Reading mutations at an antibody–ferredoxin interface

The surface this antibody covers is a loop rich in glycine and cysteine, together with a neighbouring helix that displays leucines and arginines. It belongs to a ferredoxin from Pseudomonadota, and the binder is an Fv, a pair of heavy and light variable domains. Every structure described here, and every verdict on whether a mutation strengthens, weakens or preserves binding, is computed rather than measured.

Target sequence: MPRGCKCKGHIMISVTFITNDNKVLQGPENSNLLRISLRGQGGIPFKCGGGLCGTCKCRIEQGQEHVDAVKPKERKHLSDEQIDQGYRMACQTFVNGDVSVSW

Starting binder: VH: EVQLVQSGAEVKKPGASVKVSCKASGYTIAGMIHHWVRQAPGQGLEWIGYIAPYLEYETYARKFQGRVTMTADTSTSTVYMELSSLRSEDTAVYYCARLVDDSRPGLDYWGQGTLVTVSS VL: DVQVTQSPSSLSASVGDRVTITCRSSQSVYYYNGKYNLSWYLHKPGKAPQLLIYEYNRRASGVPDRFSGSGSGTDFTLTISSLQPEDFATYYCQQDGNNLYTFGQGTKVEIK

Computed backbone of the complex, before any changes:
């Protein structure tokens, strides 16, 4: 039987929190970015946690291909230009590969 | 119109638990962080913790870690705070609170408060 | 943990007085873009607390312009430019940085 089958563990992703001295935190695939930050003190600011206030705005510096698509409620706080520059609302962003973020 | 309506006053003996409810209307609780704050007689405001239902995340002040549990029931639009191993110093008015609208931080919507009395 | 300390603990004042209350945090409450995670609340017995100031210097909706907030870094001030009868209350600062929320011990403003 092949070793390391997917039933024995989770694929882990890494998030580098550039603005917090390049602190690196890990989570399983499809982890919410803000939740990773909260659990490991990554430092992304937040107030509402549900996409309403715009406080968790961050920029995906590397690994934009590893995050899910921008959601309609993010466009309430992000212009098209900001989205093109890699800005996301961390509370609405799910991560499926290594990324780095700043804010 | 945003409203937070809390459960009624409770009297408990030392060592018991209390569960205070906070029913929300005018918004979806899953998208908002809810805080709990208390004030003991003659004391200042004391932050207990918050729950972020969408994020499945809760955090508590260190003083309450291990004795407090916060939960949310989105189907009834209600958040809960349960405090266990009660002592007389837990006698206080307990408030639920949430943020202003989507652009303004700060706790601007407050429940009416729930008096919990812990006495022998 | 970030501690916040208010000064004074209480004061006596007359209607029309200028009142200044200070709040000092043990660590910077800088948030980003020149904003600070510090709020001010008014609290009267039997009522829920009322938000006065958020983001260190912004008035909440419906708050009279006699209330203002200022400061930077670790040192913040609430000013009431001309005290009114309804302003006799206890005032609290609150920091909300670092995923934790901390209230100051309160400043009771009493009629002289």
């Amino acid at each position: 039987m092949p070793r390391g089958c997917k039933c024995k563990g989770h694929i882990m992703i890494s998030v580098t929190f550039i603005t917090n001295d390049n602190k690196v935190l890990q989570g399983p695939e499809n982890s919410n970015l803000l939740r990773i930050s909260l659990r490991g003190q990554g430092g992304i600011p937040f107030k509402c946690g549900g996409g309403l206030c715009g406080t968790c705005k961050c920029r995906i510096e590397q690994g934009q291909e590893h995050v899910d698509a921008v959601k309609p409620k993010e466009r309430k706080h992000l212009s098209d230009e900001q989205i093109d520059q890699g800005y996301r609302m961390a509370c609405q962003t799910f991560v499926n590969g290594d990324v780095s973020v700043s804010w | 119109e945003v409203q937070l309506v809390q459960s009624g006053a409770e009297v408990k003996k030392p060592g018991a638990s209390v569960k205070v409810s906070c029913k929300a209307s005018g918004y979806t609780i899953a998208g908002m962080i809810h805080h709990w704050v208390r004030q003991a007689p003659g004391q200042g405001l004391e932050w207990i913790g918050y729950i972020a239902p969408y994020l499945e995340y809760e955090t508590y002040a260190r003083k309450f870690q291990g004795r407090v549990t916060m939960t949310a029931d989105t189907s009834t639009s209600t958040v809960y705070m349960e405090l266990s191993s009660l002592r007389s110093e837990d006698t206080a008015v307990y408030y639920c609170a949430r943020l202003v609208d989507d652009s303004r931080p700060g706790l601007d919507y407050w429940g009416q408060g729930t008096l919990v009395t812990v006495s022998s | 943990d970030v501690q916040v300390t208010q000064s004074p603990s209480s004061l006596s004042a007359s209607v029309g007085d200028r009142v200044t209350i200070t709040c000092r945090s043990s660590q910077s409450v800088y948030y980003y873009n020149g904003k600070y995670n510090l709020s001010w609340y008014l609290h009267k017995p039997g009522k829920a607390p009322q938000l006065l100031i958020y983001e260190y210097n912004r008035r909440a909706s419906g708050v009279p312009d006699r209330f203002s907030g200022s400061g930077s870094g670790t040192d913040f001030t609430l000013t009431i430019s001309s005290l009114q009868p309804e302003d006799f209350a206890t005032y609290y600062c609150q920091q909300d940085g670092n995923n934790l929320y901390t209230f100051g011990q309160g400043t009771k403003v009493e009629i002289k």

Numbering runs sequentially along each chain and follows no antibody scheme. Binder residues are marked heavy or light, and all others belong to the target. Each variant is made from, and compared with, the template, meaning the best design so far.

With heavy L55D, the starting binder is predicted to grip the target far worse. Heavy Leu55, in CDR-H2, rests against target Leu34 while its backbone hydrogen-bonds to Arg35. The aspartate variant cannot be placed reliably, but a charge probably sits badly against that nonpolar neighbour. The leucine stays.

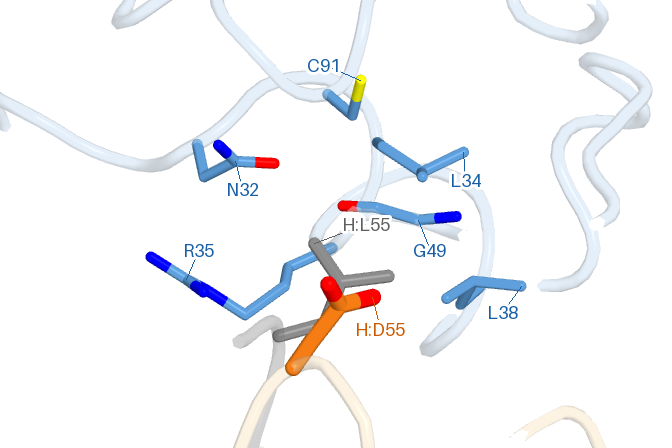
Heavy L55D near target Leu34, Arg35 and Leu38, with the old side chain in gray, the new in orange and target residues in blue. Here and below, any dashes link polar atoms that lie close in one sampled model; the discussion ignores those that don't recur across predictions.

What heavy L99E produces is much weaker predicted binding. Heavy Leu99, in CDR-H3, lies against target Lys47 and Cys48. Glutamate might seem a natural partner for the lysine, yet no dependable complex emerges. Partly burying its charge may cost more than pairing could repay, and the template is unchanged.

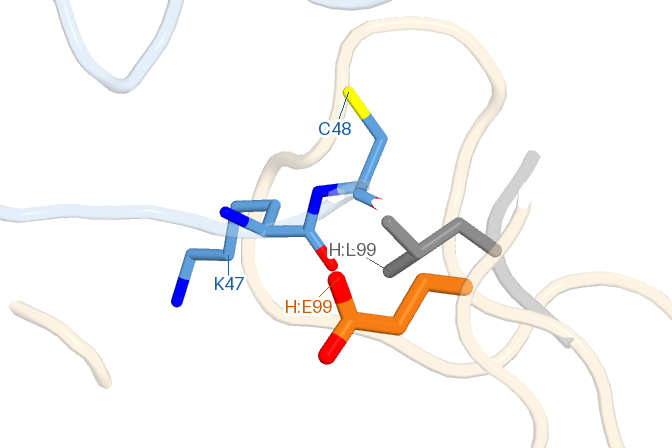
Heavy L99E, laid onto the template's pose, beside target Lys47 and Cys48.

Adding heavy G31D, I33L and D101Y together should make binding much tighter. In CDR-H1, heavy Asp31 keeps the glycine's backbone hydrogen bond to target Gly50, and adds contact with Leu52 and a salt bridge to Lys73. Heavy Leu33 holds target Phe46 and Cys48 much as isoleucine does, though it leaves Gly49. Where heavy Asp101 has no steady partner, tyrosine spreads across target Lys47, Cys48, Leu52 and Cys53, while heavy Leu99 loses its contacts there. Both the charge pair and the aromatic cover plausibly help, but their shares cannot be separated. This variant becomes the template.

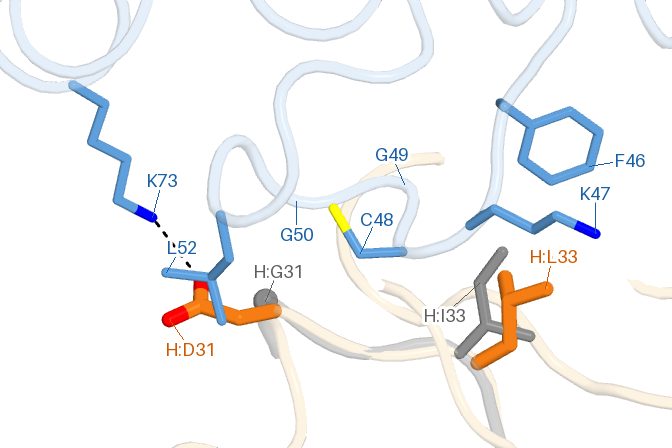
Heavy I33L and G31D with target Phe46, Cys48, Gly50, Leu52 and Lys73.

With light N99S, the binder is expected to hold the target about as well as before. Asparagine and serine at this CDR-L3 position both merely graze target Leu38 and Phe46, which suggests that little depends on either. The template keeps asparagine.

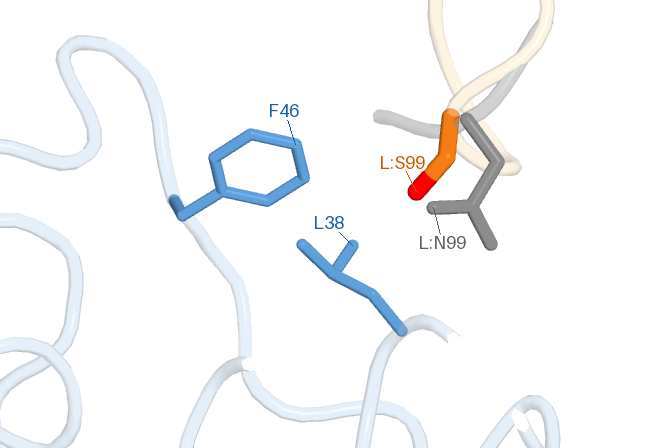
Light N99S beside target Leu38 and Phe46.

Heavy Y57V produces far weaker modelled binding and is set aside. Heavy Tyr57, in CDR-H2, lies on Leu38 and Arg39 of the target helix. Valine touches Arg35 and Leu38 but misses Arg39. A short, branched side chain probably cannot replace a broad ring lying along an arginine.

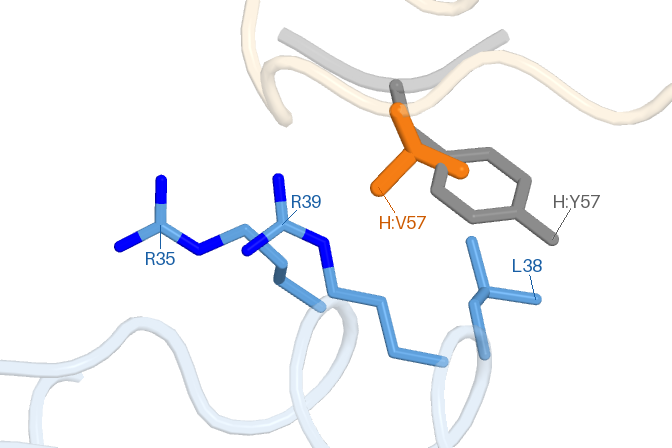
Heavy Y57V with target Arg35, Leu38 and Arg39.

Adding heavy A30T is predicted to make binding tighter. The alanine has no consistent contact, and threonine only brushes target Gly50. Elsewhere, heavy Tyr54 settles onto Gly50, while heavy Asp31 loses its backbone bond to that glycine and heavy Glu56 its salt bridge to Arg35. These exchanges do not clearly explain the gain. The threonine joins the template.

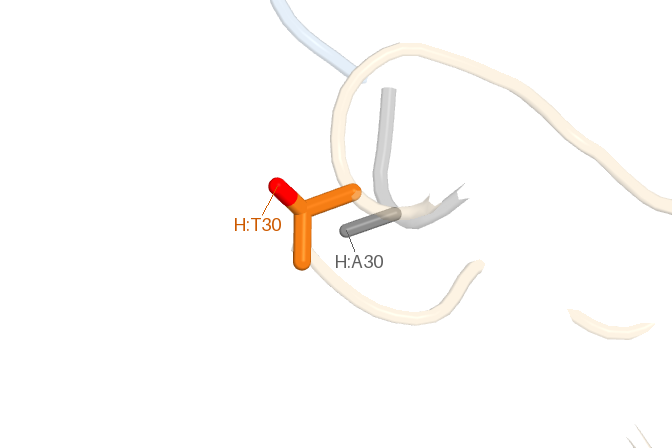
Heavy A30T, with no target residue close enough to be drawn.

With heavy Y57R, the computed grip is far worse, so tyrosine remains. Arginine replaces the ring that covers target Leu38 and Arg39, and the variant has no trustworthy placement. Repulsion from target Arg35 and Arg39 is a reasonable guess, although the valine result suggests that losing the ring is costly in itself.

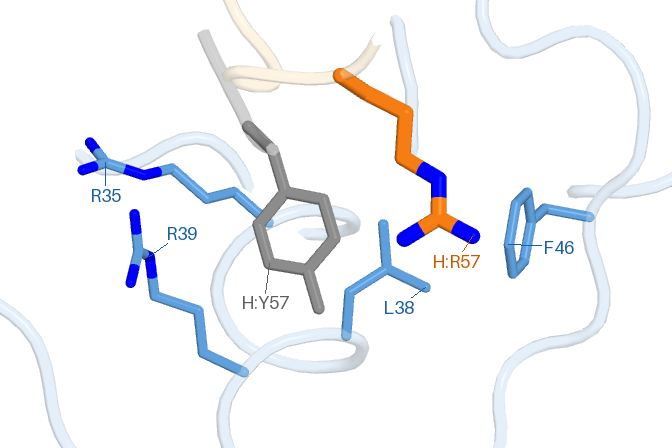
Heavy Y57R near target Arg35, Leu38, Arg39 and Phe46.

What light N37W produces is tighter predicted binding. Light Asn37, in CDR-L1, offers only a hydrogen bond to target Lys47, whereas tryptophan covers Pro45, Phe46, Lys47 and Thr55. A large, flat ring probably suits the proline, the phenylalanine and the lysine's hydrocarbon stem. Around it, target Lys47 switches its salt bridge from light Asp96 to light Glu55, light Tyr32 reaches Trp103, and light Asn98 bonds to the Ile44 backbone. The tryptophan is carried forward.

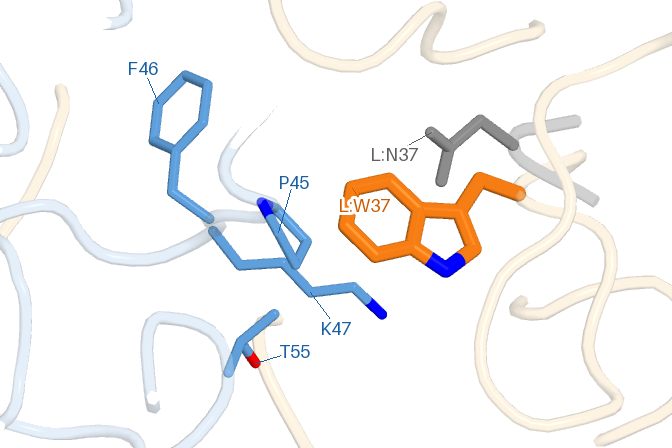
Light N37W with target Pro45, Phe46, Lys47 and Thr55.

Introducing light Y32T is expected to make binding weaker. Light Tyr32, also in CDR-L1, leans on target Pro45 and Trp103, while threonine finds no lasting contact, presumably for lack of reach. Light Trp37 also slips off Phe46, so the tyrosine may help seat its neighbours. The template retains it.

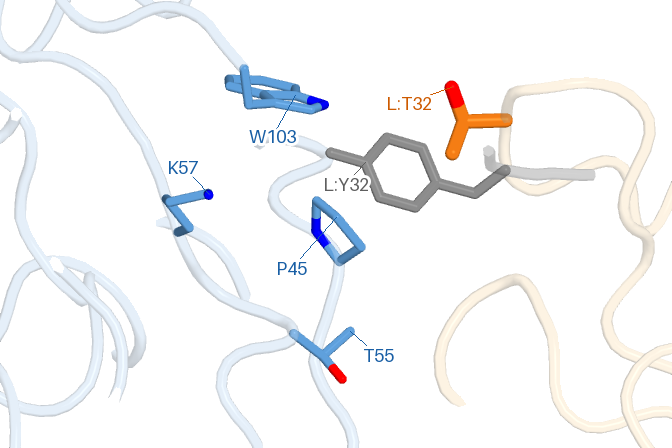
Light Y32T near target Pro45, Thr55, Lys57 and Trp103.

With heavy L33M, the modelled grip is about the same. In the current template, heavy Leu33 touches target Phe46, Lys47 and Cys48, and its backbone hydrogen-bonds to that of Cys48. Methionine preserves all of this except the packing against Cys48. Another flexible, nonpolar side chain apparently serves, but leucine stays.

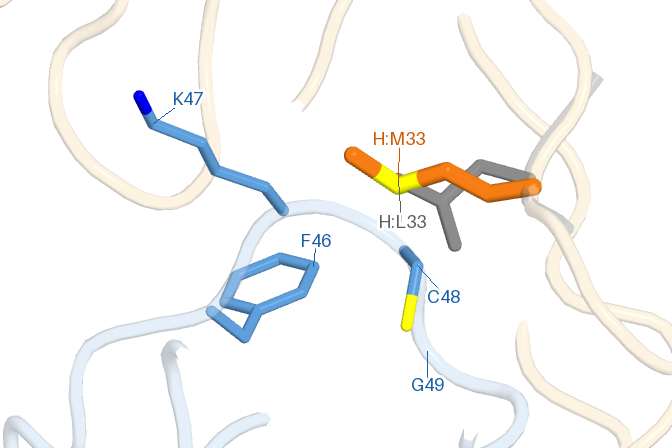
Heavy L33M with target Phe46, Lys47, Cys48 and Gly49.

Heavy D31Y and L33E, combined with light W37Q, produce far weaker computed binding. The antibody sits differently altogether. Heavy residue 31 trades target Leu52 and Lys73 for Lys47 and Cys48. Heavy Glu33 and light Gln37 abandon the target loop for the helix, forming a salt bridge with Arg35 and a hydrogen bond with Arg39, respectively. These polar links seem poor compensation for the lost fit, though no single mutation can be blamed. None is kept.

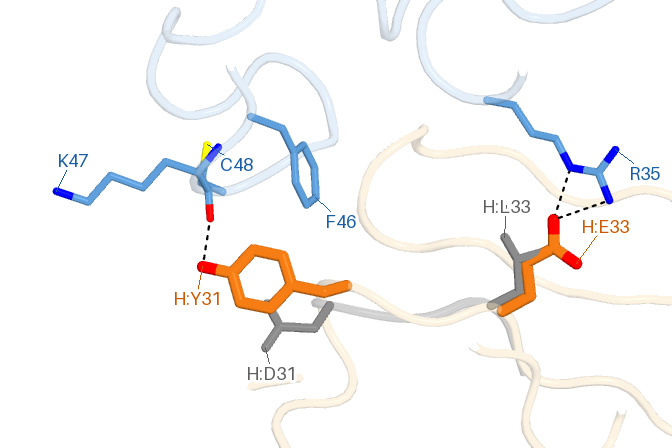
Heavy D31Y and L33E, with the old binder laid onto the new pose, near target Arg35, Phe46, Lys47 and Cys48.

Adding heavy L33H, heavy L55W and light N99F is predicted to weaken binding greatly. Heavy His33 lacks the leucine's backbone bond to target Cys48. Heavy Trp55 spreads beyond the leucine's patch of Leu34, Gly49 and Cys91 to reach Leu38 and Phe46, among others, and light Phe99 turns a glancing contact into packing on Leu38, Gln41 and Gly43. The binder shifts, however, and heavy Asp31 loses Leu52 and Lys73. The added bulk may push it out of register, so a side chain that touches more is not necessarily helping. The template stands.

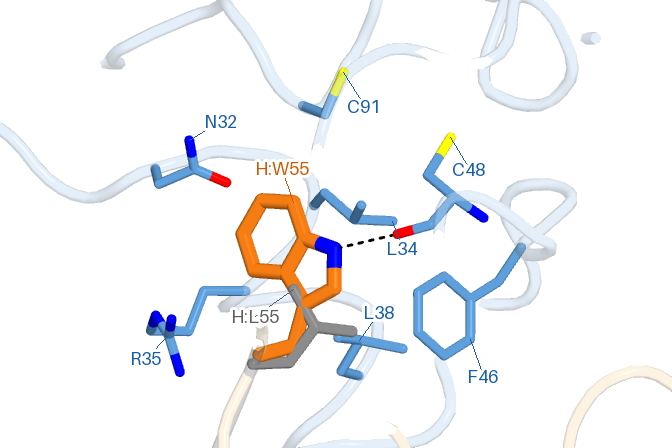
Heavy L55W, with the old binder laid onto the new pose, among target Leu34, Arg35, Leu38, Phe46 and Cys91.

With heavy M32Y, Y54K and Y101G, the binder is expected to grip far worse. Heavy Tyr32 keeps the methionine's contact with target Leu52 but not Cys48. Heavy Lys54 gives up the tyrosine's hydrogen bond to Gln92 and brings a positive charge near Lys73. Heavy Gly101 scarcely reaches Lys47, leaving bare the stretch of loop that tyrosine covers. Repulsion and lost packing could both contribute, and the set is dropped.

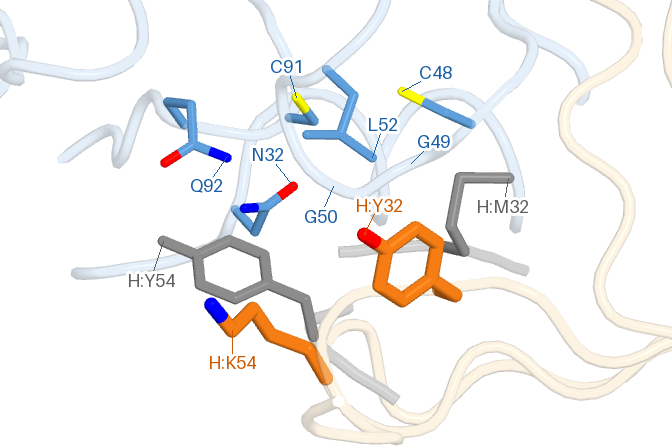
Heavy Y54K and M32Y near target Cys48, Gly50, Leu52 and Gln92.

What heavy Y54L, heavy Y57F and light W37Y produce together is much weaker predicted binding. Heavy Leu54 exchanges target Gln92 for Gly50, while heavy Phe57 still covers Leu38 and Arg39 and adds Arg35. Light Tyr37 retains only Lys47 from the tryptophan's footprint, and light Asn98 loses its bonds to the Ile44 and Phe46 backbone. The light-chain losses are a plausible cause, but this variant does not isolate them. The template is unchanged.

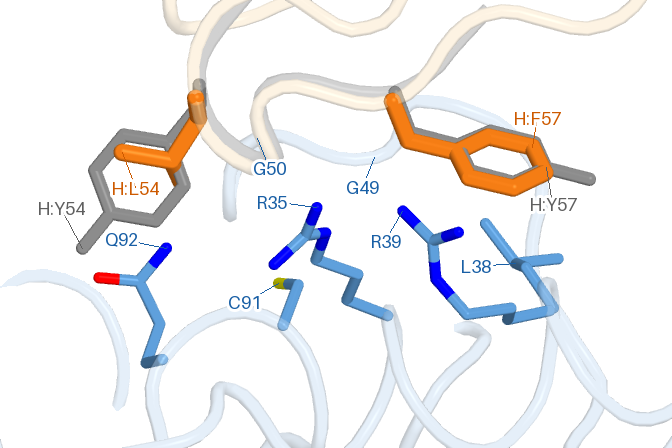
Heavy Y54L and Y57F with target Arg35, Leu38, Arg39, Gly50 and Gln92.

Introducing heavy L33W should make modelled binding far weaker. Compared with leucine, tryptophan gains target Leu38 and Gly49 but loses Lys47 and the backbone bond to Cys48. Heavy Met32 also parts from Leu52, and heavy Leu55 from Cys91, as though the ring wedges the surfaces apart. Leucine is retained.

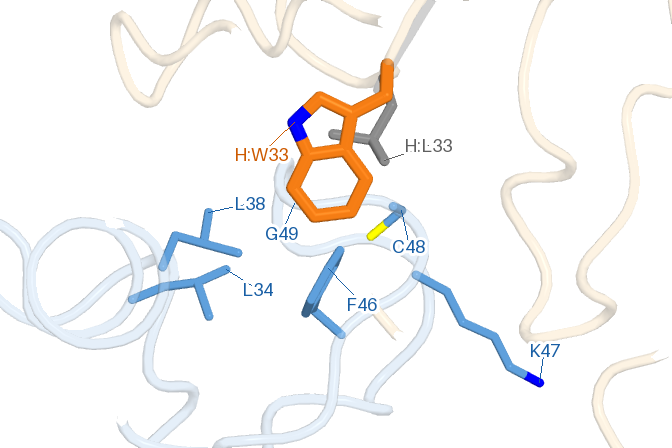
Heavy L33W among target Leu38, Phe46, Lys47, Cys48 and Gly49.

With heavy L33Y, the predicted grip is far worse, and leucine again stays. Tyrosine keeps the leucine's contacts with target Phe46, Lys47 and Cys48, backbone bond included, and even adds a hydrogen bond to the Lys47 backbone. Heavy Tyr54 loses its bond to Gln92, but the contacts hardly account for so large a drop. Together with tryptophan, the result suggests that this site has little room for an aromatic ring.

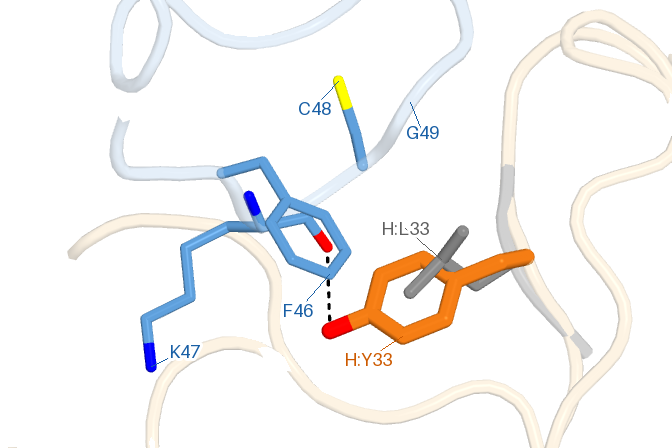
Heavy L33Y with target Phe46, Lys47, Cys48 and Gly49.

Heavy Y54L alone produces essentially unaltered computed binding. Leucine gives up the tyrosine's packing and hydrogen bond with target Gln92 and rests on Gly50 instead. The Gln92 contact therefore looks dispensable, and the earlier loss with this mutation more likely involves heavy Y57F, light W37Y or the combination. The template keeps tyrosine.

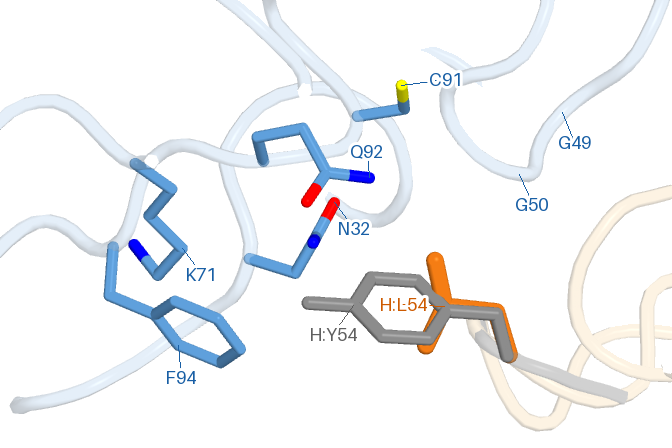
Heavy Y54L near target Gly49, Gly50, Cys91, Gln92 and Phe94.

The best design of the series carries heavy A30T, G31D, I33L and D101Y with light N37W, and is predicted to bind far better than the starting antibody.

Final binder: VH: EVQLVQSGAEVKKPGASVKVSCKASGYTITDMLHHWVRQAPGQGLEWIGYIAPYLEYETYARKFQGRVTMTADTSTSTVYMELSSLRSEDTAVYYCARLVYDSRPGLDYWGQGTLVTVSS VL: DVQVTQSPSSLSASVGDRVTITCRSSQSVYYYNGKYWLSWYLHKPGKAPQLLIYEYNRRASGVPDRFSGSGSGTDFTLTISSLQPEDFATYYCQQDGNNLYTFGQGTKVEIK

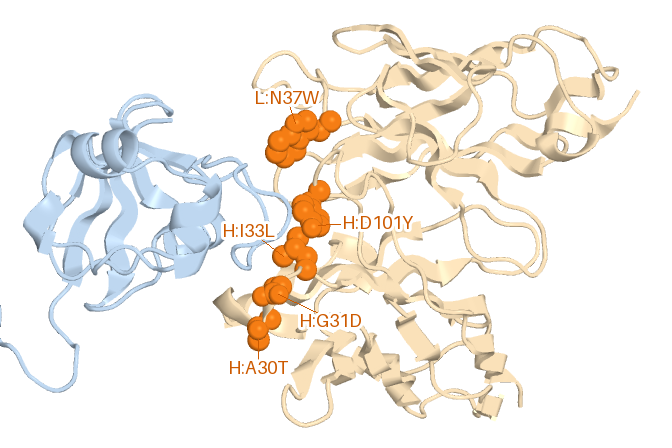
The whole final complex, with the target in pale blue, the binder in pale orange and side chains that differ from the start as orange spheres.

Against this ferredoxin, the predictions favor close, largely nonpolar cover of the target loop from Pro45 to Thr55. Heavy position 33 suits leucine or methionine, with its backbone bonded to target Cys48. Around it belong tryptophan at light 37 and tyrosine at light 32, while the target helix is best met by leucine at heavy 55 and tyrosine at heavy 57. Heavy Tyr101 over the loop and heavy Asp31 facing Lys73 are favored too, though only as part of a combined change. Light Glu55 pairing with Lys47 and light Asn98 bonding to the loop's backbone supply further polar contacts.

Heavy 30 does better as threonine than as alanine, while heavy 54 tolerates leucine and light 99 tolerates serine. The predictions argue against aromatic rings at heavy 33, acids in place of the leucines at heavy 55 and 99, arginine at heavy 57, and short side chains in place of the tyrosines at heavy 57 and light 32.